The surface this nanobody covered, on a class I SAM-dependent methyltransferase from Halarcobacter sp., ran along a helix, through the loop after it and onto a neighboring strand. It mixed charged side chains with small polar groups and hydrophobic patches.

The target's sequence: METLNHKFYYNSYLKYGISAKGVHWQSKKSQYIRFEVLTSFLEKIENHTLLDLGCGFAEYLNYLEINKITCKKYIGIDCEEFMIETAKKRYPNNRFLKANILEDDLEKVDYVICSGGYNLMNKVEFINAIENSFKIVKKGLIFNFLTKNNLHKLTIEEILKYSRNFTNKIDLNTNYLQNDATIYLKK

The starting nanobody: QVKLEESGGGSVQAGGSLRLSCAASGHISSKSTMGWFRQVPGKEREGVARISRRGGTRWYADSVRDRFTISQDNAKNTVYLQMNSLKLEDTAIYYCTLARRPGYSSESDVAVWGQGTQVTVSS

A model of the two together, with the target as the first chain:
């Protein structure tokens, strides 16, 4: 079955290959700035398991390797089979799983990192994905999203309001790229 | 080679405020993180707050969140720690730190330490 998410990313992959445009970021520079911001929230990363939710081609793993940042264990998940197949070829010694945070039960990890993994989700899916992601973390969930021209139609204030149902330890950064926000939900 | 110079320490009554400053000399990579550790005598150093140079991502220890605010002025290579609602347990030597990567992991990631500045909170 072909979903909107599949059509969007697969068509971009066919057109752009493994690139920032293939995952619908404006550039590799902005993609890596987003990774830097997500990583800035992590504590004692070498002792922790990271789950890269919506990992795509595993570019976050490449970011970690280039910057010599080592975690205890990296796990990449994506709902698109072609993303997982490509990531496995790129990093044959790392764990990648086809999974959907909205539908599948996932094992607990220390941190979930989500860069762009919610990009094509509507309001209900976006909130459910955050909740499901937060249920599986021992330490915290760090995710980014577009604040304008997005499918979720939620403001930062609305996302923070819903998030306060899960935790009162919430951090926000909106100062790194235009129309971008990163939220950290700490356990 | 980078050096860190702290200022702004001192004595204050519980409930009061202090502002620490840390100026860095030399080149600071945009991938760097600056911040503060503290040490109560006889105890291990613990992270207090940090801010990434690019993006300005802030992190706080649970014991200080909502009371302390870290900020930066990258033109002056300076970070600030605004400490409000100070408690007796905040008494410690405060060290400015620099790590040469984004993300704070542990004190082993610290590349440069300041000499420390004393903060004393009295009742």
């Amino acid at each position: 079955m072909e979903t909107l998410n599949h059509k969007f990313y697969y068509n971009s992959y066919l057109k752009y290959g493994i690139s920032a445009k293939g995952v619908h970021w404006q550039s590799k520079k902005s993609q890596y700035i987003r990774f830097e911001v997500l990583t800035s929230f992590l504590e004692k990363i070498e002792n922790h398991t990271l789950l890269d939710l919506g990992c795509g081609f595993a570019e976050y793993l490449n970011y970690l390797e280039i910057n010599k940042i080592t975690c205890k264990k990296y796990i990449g998940i994506d709902c698109e089979e072609f993303m997982i197949e490509t990531a496995k070829k790129r990093y044959p010694n790392n764990r990648f799983l086809k999974a959907n945070i909205l539908e599948d039960d996932l094992e607990k990890v220390d941190y979930v990192i989500c860069s762009g993994g919610y990009n094509l989700m509507n309001k209900v899916e976006f909130i459910n994905a955050i909740e499901n992601s937060f249920k599986i973390v021992k330490k915290g969930l760090i995710f980014n999203f577009l604040t304008k021209n997005n499918l979720h139609k939620l403001t930062i204030e609305e996302i923070l309001k819903y998030s306060r149902n899960f935790t009162n330890k919430i951090d926000l950064n909106t100062n790194y790229l235009q129309n971008d926000a990163t939220i950290y939900l700490k356990k | 080679q980078v050096k860190l110079e702290e200022s702004g320490g001192g004595s204050v009554q519980a409930g009061g405020s202090l502002r620490l400053s840390c100026a860095a000399s030399g080149h600071i990579s945009s991938k760097s993180t600056m911040g503060w550790f503290r040490q109560v005598p006889g105890k291990e150093r613990e992270g207090v707050a940090r801010i990434s140079r690019r993006g300005g991502t802030r992190w706080y220890a649970d014991s200080v969140r909502d009371r302390f605010t870290i900020s930066q002025d990258n033109a002056k290579n300076t970070v600030y720690l605004q400490m409000n609602s100070l408690k007796l347990e905040d008494t410690a030597i405060y060290y400015c730190t620099l790590a040469r990567r984004p993300g704070y992991s542990s004190e082993s990631d610290v590349a440069v330490w300041g000499q420390g500045t004393q903060v004393t909170v009295s009742s």

All structures and binding effects described here were computed, and none was measured in a laboratory. Residues are numbered sequentially along each chain, without an antibody scheme.

At the start, the binder's CDR2 loop paired Arg54 with target Glu36 and set Thr57 against target Ser40 and Phe41. Its CDR3 loop reached target Lys44, Glu46 and Ile69, while its framework formed salt bridges with the strand.

The first step combined R54K, S105L and S106L, and predicted binding was far worse than the starting design's. Binder Arg54 had formed a salt bridge with target Glu36, and Ser105 had hydrogen-bonded to target Glu46, which Ser106 only grazed. The variant could not be placed reliably. Lysine's shorter reach or the leucines' lack of hydroxyls may have been responsible.

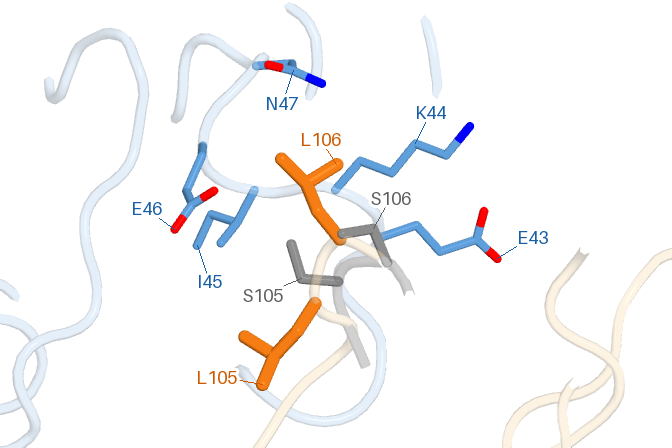
S105L and S106L near target Lys44 and Glu46, with old side chains gray, new ones orange and target residues blue. Throughout, dashed lines are the polar contacts of just the one model drawn; the text follows the consensus of the predictions, so the two can differ.

The T57S, G103F and Y104N variant outperformed the starting design in predicted binding. In CDR3, Gly103 had hardly met the target, whereas Phe103 lay against target Thr39, Ser40, Ile45 and Ile69. Binder Ser57 hydrogen-bonded to target Ser40 and Asn173, and Asn104 made no lasting contact. An aromatic ring covering isoleucines is a plausible source of the gain, although no substitution was tested alone. All three were carried forward.

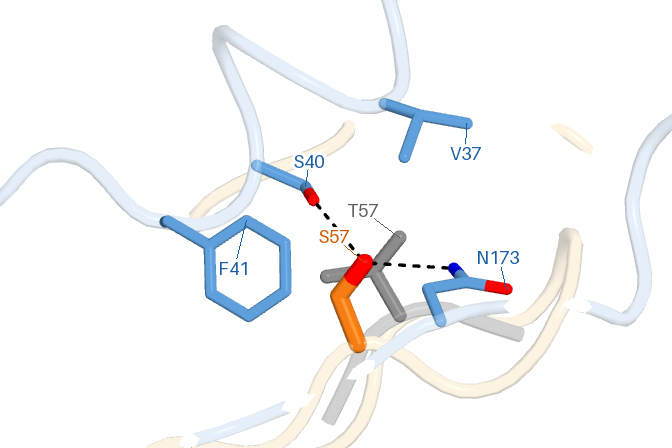
T57S beside target Val37, Ser40, Phe41 and Asn173.

With S57N, R58K and R101S, the modelled interaction suffered badly, and no dependable binding arrangement emerged. Binder Arg58 in CDR2 and Arg101 in CDR3 had only brushed the target. Ser57 had sat closely against target Ser40, Phe41 and Asn173, where the larger asparagine may not have fitted.

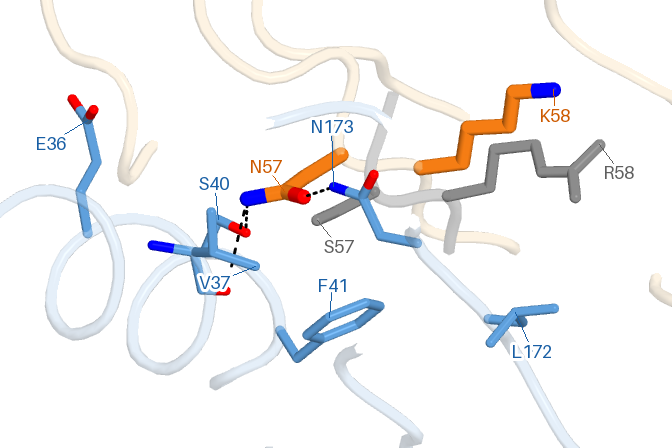
S57N and R58K with target Ser40, Phe41, Leu172 and Asn173.

The R100P and F103G variant was predicted to perform far worse than the best design so far. It lost the ring that had covered target Ile45 and Ile69, and its position became uncertain. Binder Arg100 had made no stable contact, but a proline there could also have bent CDR3 out of shape.

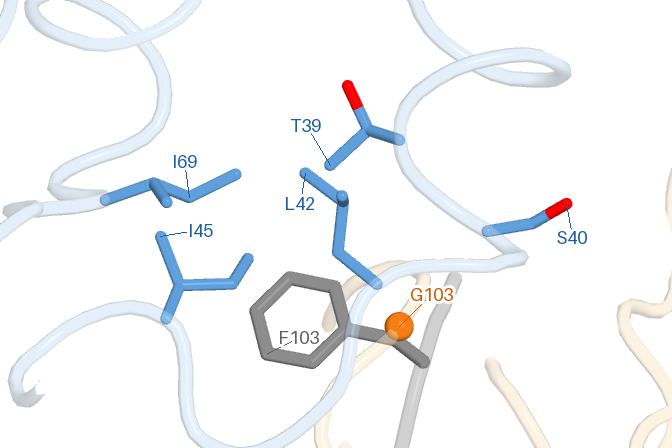
F103G beside target Thr39, Ser40, Ile45 and Ile69.

Next to the best design so far, S52P with S57A was computed to bind much more weakly. Alanine lacks the hydroxyl that binder Ser57 had offered to target Ser40 and Asn173. Ser52 had only skimmed those residues, though proline may have distorted CDR2. Either change could explain why no convincing complex formed.

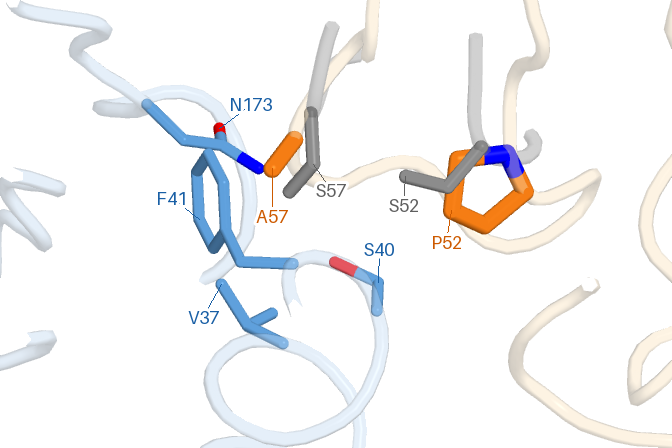
S52P and S57A near target Ser40, Phe41 and Asn173.

For G55P with R58P, the prediction came back far worse than for the best design so far. Both CDR2 positions had made only glancing contact, Gly55 near target Asn173 and Tyr176, and Arg58 near target Phe41 and Leu172. Proline restricts the backbone and removes its amide hydrogen, so a change in loop shape may have left the binder without a clear placement.

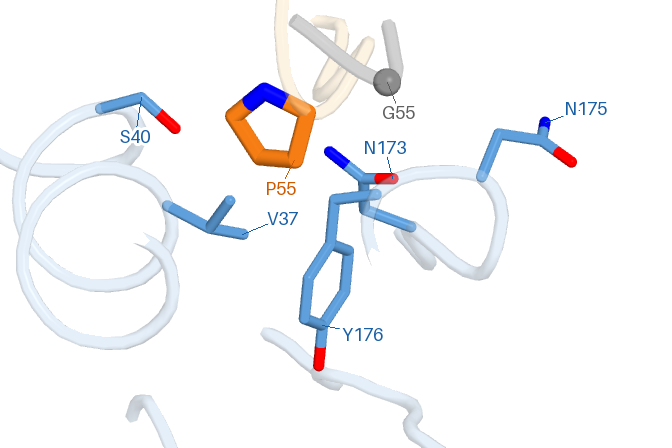
G55P laid onto the earlier design's pose, near target Asn173, Asn175 and Tyr176.

In predicted binding, the G55D and F103N variant fell far short of the best design so far, with no trustworthy fit. Asparagine replaced the binder's ring on target Ile45 and Ile69 with a small polar group. Aspartate brought a negative charge toward target Val37 and Tyr176. Both may have been poor partners for these largely nonpolar side chains.

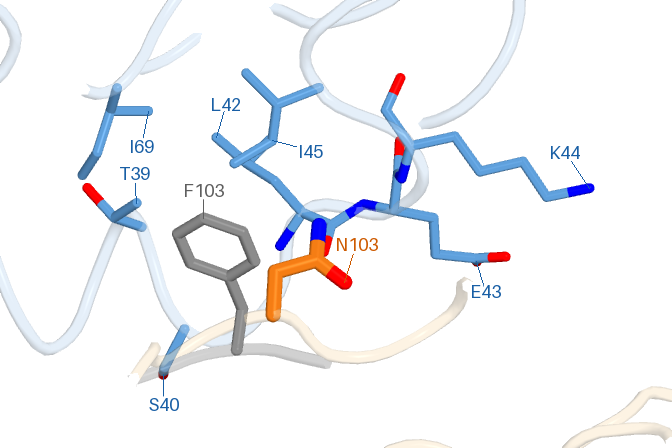
F103N laid onto the earlier design's pose, near target Thr39, Ser40, Ile45 and Ile69.

The computed interaction suffered heavily with K31V alone. Lys31, in the binder's CDR1, had lightly touched target Glu36 and Asn67, and such slight contact does not explain the loss of a reliable complex. Its positive charge may have helped at a distance, near the acidic Glu36.

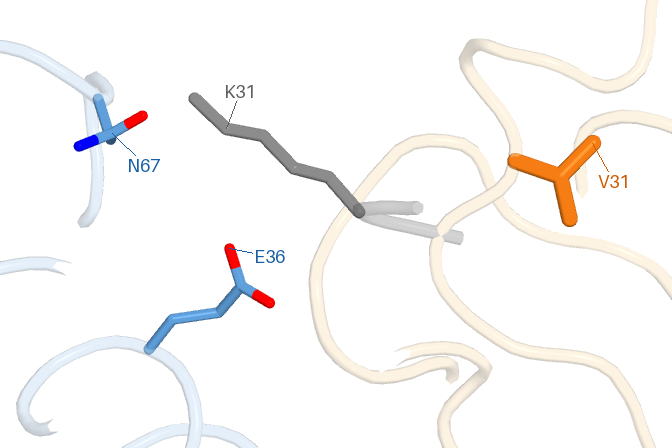
K31V laid onto the earlier design's pose, with target Glu36 and Asn67.

Against the target, R54H with R101M was predicted to do far worse than the best design so far. Binder Arg54 had stretched across target Ile33 and Tyr176 while pairing with Glu36, and Arg101 had grazed target Lys68 and Ile69. The variant had no settled position. Histidine, shorter and mostly uncharged, probably could not keep the salt bridge, though methionine may have contributed too.

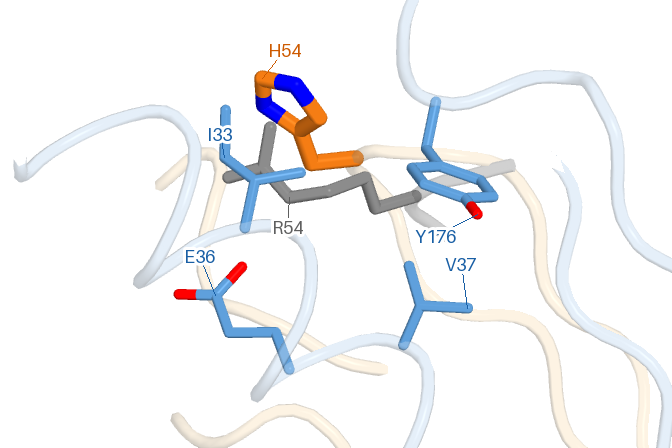
R54H among target Ile33, Glu36, Val37 and Tyr176.

Compared with the best design so far, P102F with F103Y gave much weaker predicted binding and an uncertain placement. Binder Pro102 had rested on target Glu36, and phenylalanine there added bulk while freeing the backbone. Tyrosine kept the ring at 103 but added a hydroxyl that may have been hard to accommodate near the target's isoleucines. The two effects could not be separated.

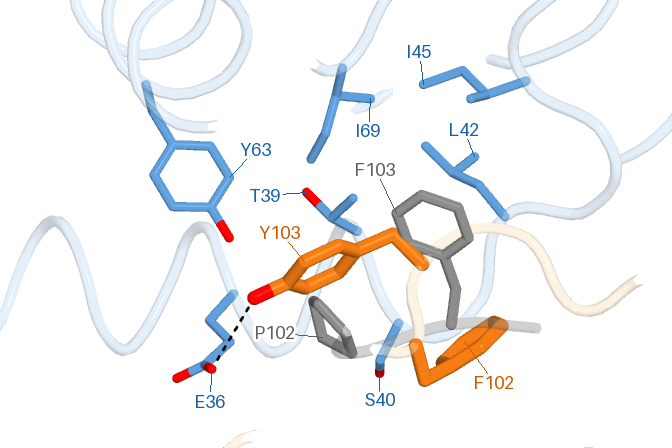
P102F and F103Y with target Glu36, Ile45, Tyr63 and Ile69.

The step pairing R50I with G55D returned a far worse prediction than the best design so far. In CDR2, Arg50 had hydrogen-bonded to the backbone of target Leu42, which an isoleucine side chain cannot do. That loss, or the cost of burying aspartate at binder position 55, may explain the absence of a credible complex.

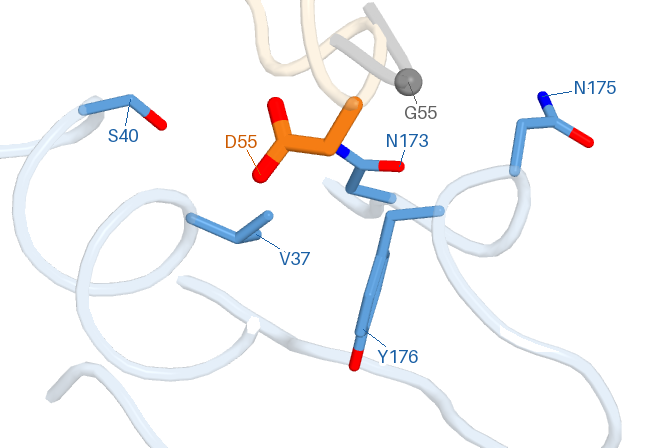
G55D laid onto the earlier design's pose, near target Val37, Asn173 and Tyr176.

On its own, R58I greatly underperformed the best design so far in modelled binding. Binder Arg58 had only skirted target Phe41, Asp171 and Leu172, so the contacts do not explain why the variant could not be placed. Attraction to Asp171 or support for CDR2 are possibilities.

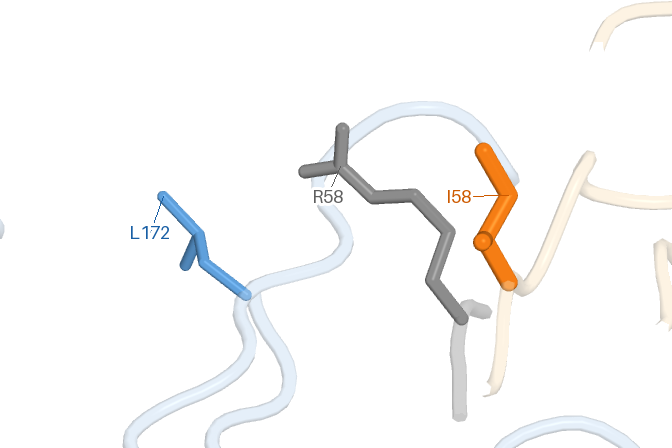
R58I beside target Leu172.

The predicted interaction benefited from G55Y. Where binder Gly55 had scarcely reached the target, Tyr55 nestled against target Ile33, Glu36, Val37 and Tyr176, and its backbone hydrogen-bonded to Asn173. Neighboring Arg54 gave up its packing there but kept its salt bridge. The broad ring probably covered this mostly hydrophobic patch better than the arginine had, and the substitution was kept.

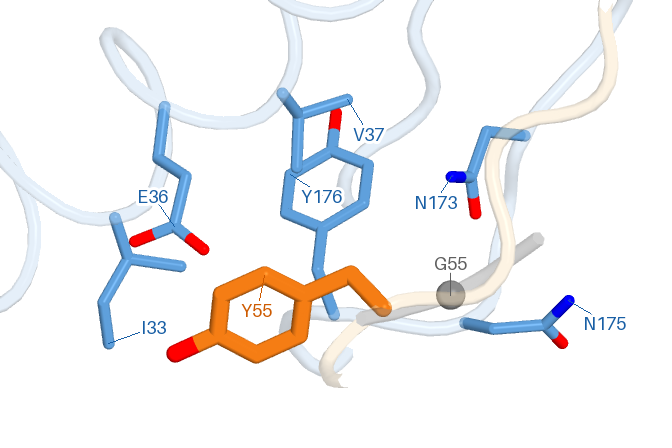
G55Y among target Ile33, Glu36, Val37, Asn173 and Tyr176.

The S52T and S57T variant was predicted to perform better than the best design so far, which now carried Tyr55. Binder Thr57 kept the hydrogen bonds to target Ser40 and Asn173 and added packing against Ser40, while Thr52 just reached that same serine. Binder Phe103 lost its packing on target Thr39 and Ser40. The extra methyl groups may have tightened CDR2's fit, though neither can be credited alone. Both were carried forward, restoring the original residue at 57.

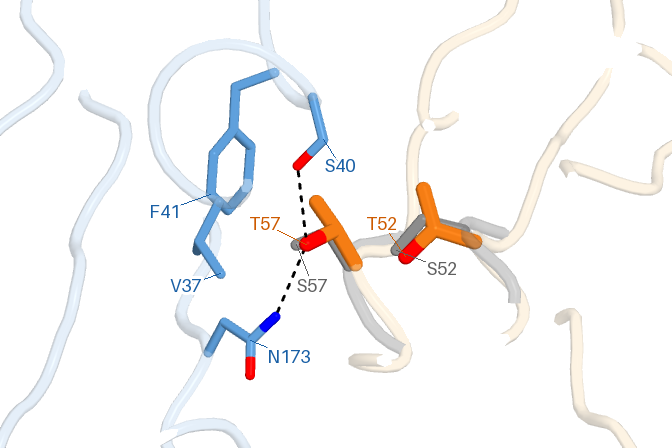
S52T and S57T near target Val37, Ser40, Phe41 and Asn173.

Set against that design, S105R was weaker in predicted binding. Binder Ser105 had tucked against target Glu43 and Ile45 and hydrogen-bonded to the backbone of Lys44, whereas Arg105 held no consistent contact. Binder Phe103 also lost its packing on target Ile45, and Arg101 its hydrogen bond to target Lys68. Arginine was probably too large for so close an approach, and serine stayed.

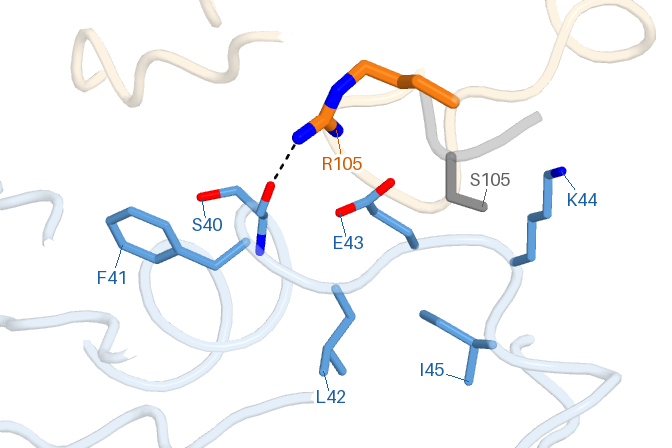
S105R beside target Glu43, Lys44 and Ile45.

The best design overall carried S52T, G55Y, G103F and Y104N. It had a confidently modelled interface and was predicted to bind far better than the starting nanobody.

Its sequence: QVKLEESGGGSVQAGGSLRLSCAASGHISSKSTMGWFRQVPGKEREGVARITRRYGTRWYADSVRDRFTISQDNAKNTVYLQMNSLKLEDTAIYYCTLARRPFNSSESDVAVWGQGTQVTVSS

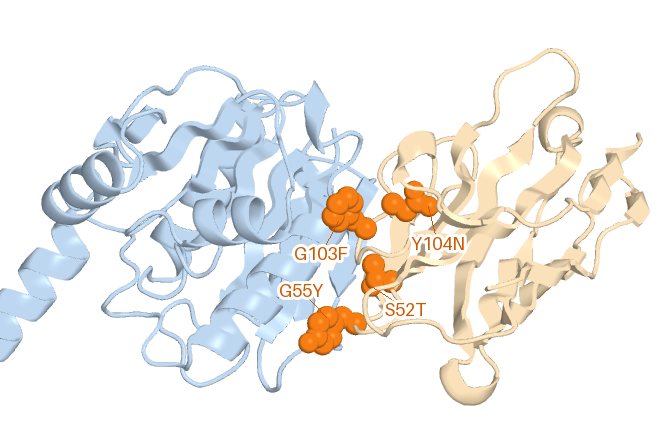
The final complex, with the target pale blue, the binder pale orange and side chains that differ from the start as orange spheres.

For this target, the predictions favored aromatic side chains on two hydrophobic patches: binder Tyr55 on target Ile33, Val37 and Tyr176, and binder Phe103 on target Ile45 and Ile69. Only the tyrosine's benefit was isolated. They also favored small hydroxyl-bearing residues where the chains came close, with threonine or serine at binder position 57 facing target Ser40 and Asn173, and serine at 105 against the backbone of target Lys44.

Polar partners completed the predicted interface. Binder Arg54 paired with target Glu36, Trp59 with Glu43, Asp62 with Lys169 and Lys186, and Arg65 with Asp171, while binder Arg50 and Arg101 hydrogen-bonded to the target's backbone.

The predictions disfavored bulk at binder position 105 and, on the evidence of combined substitutions only, new prolines in the binding loops, aspartate at 55 and replacements for Phe103. They also favored keeping binder Lys31 and Arg58, where a single hydrophobic substitution was very costly despite how little either touched the target.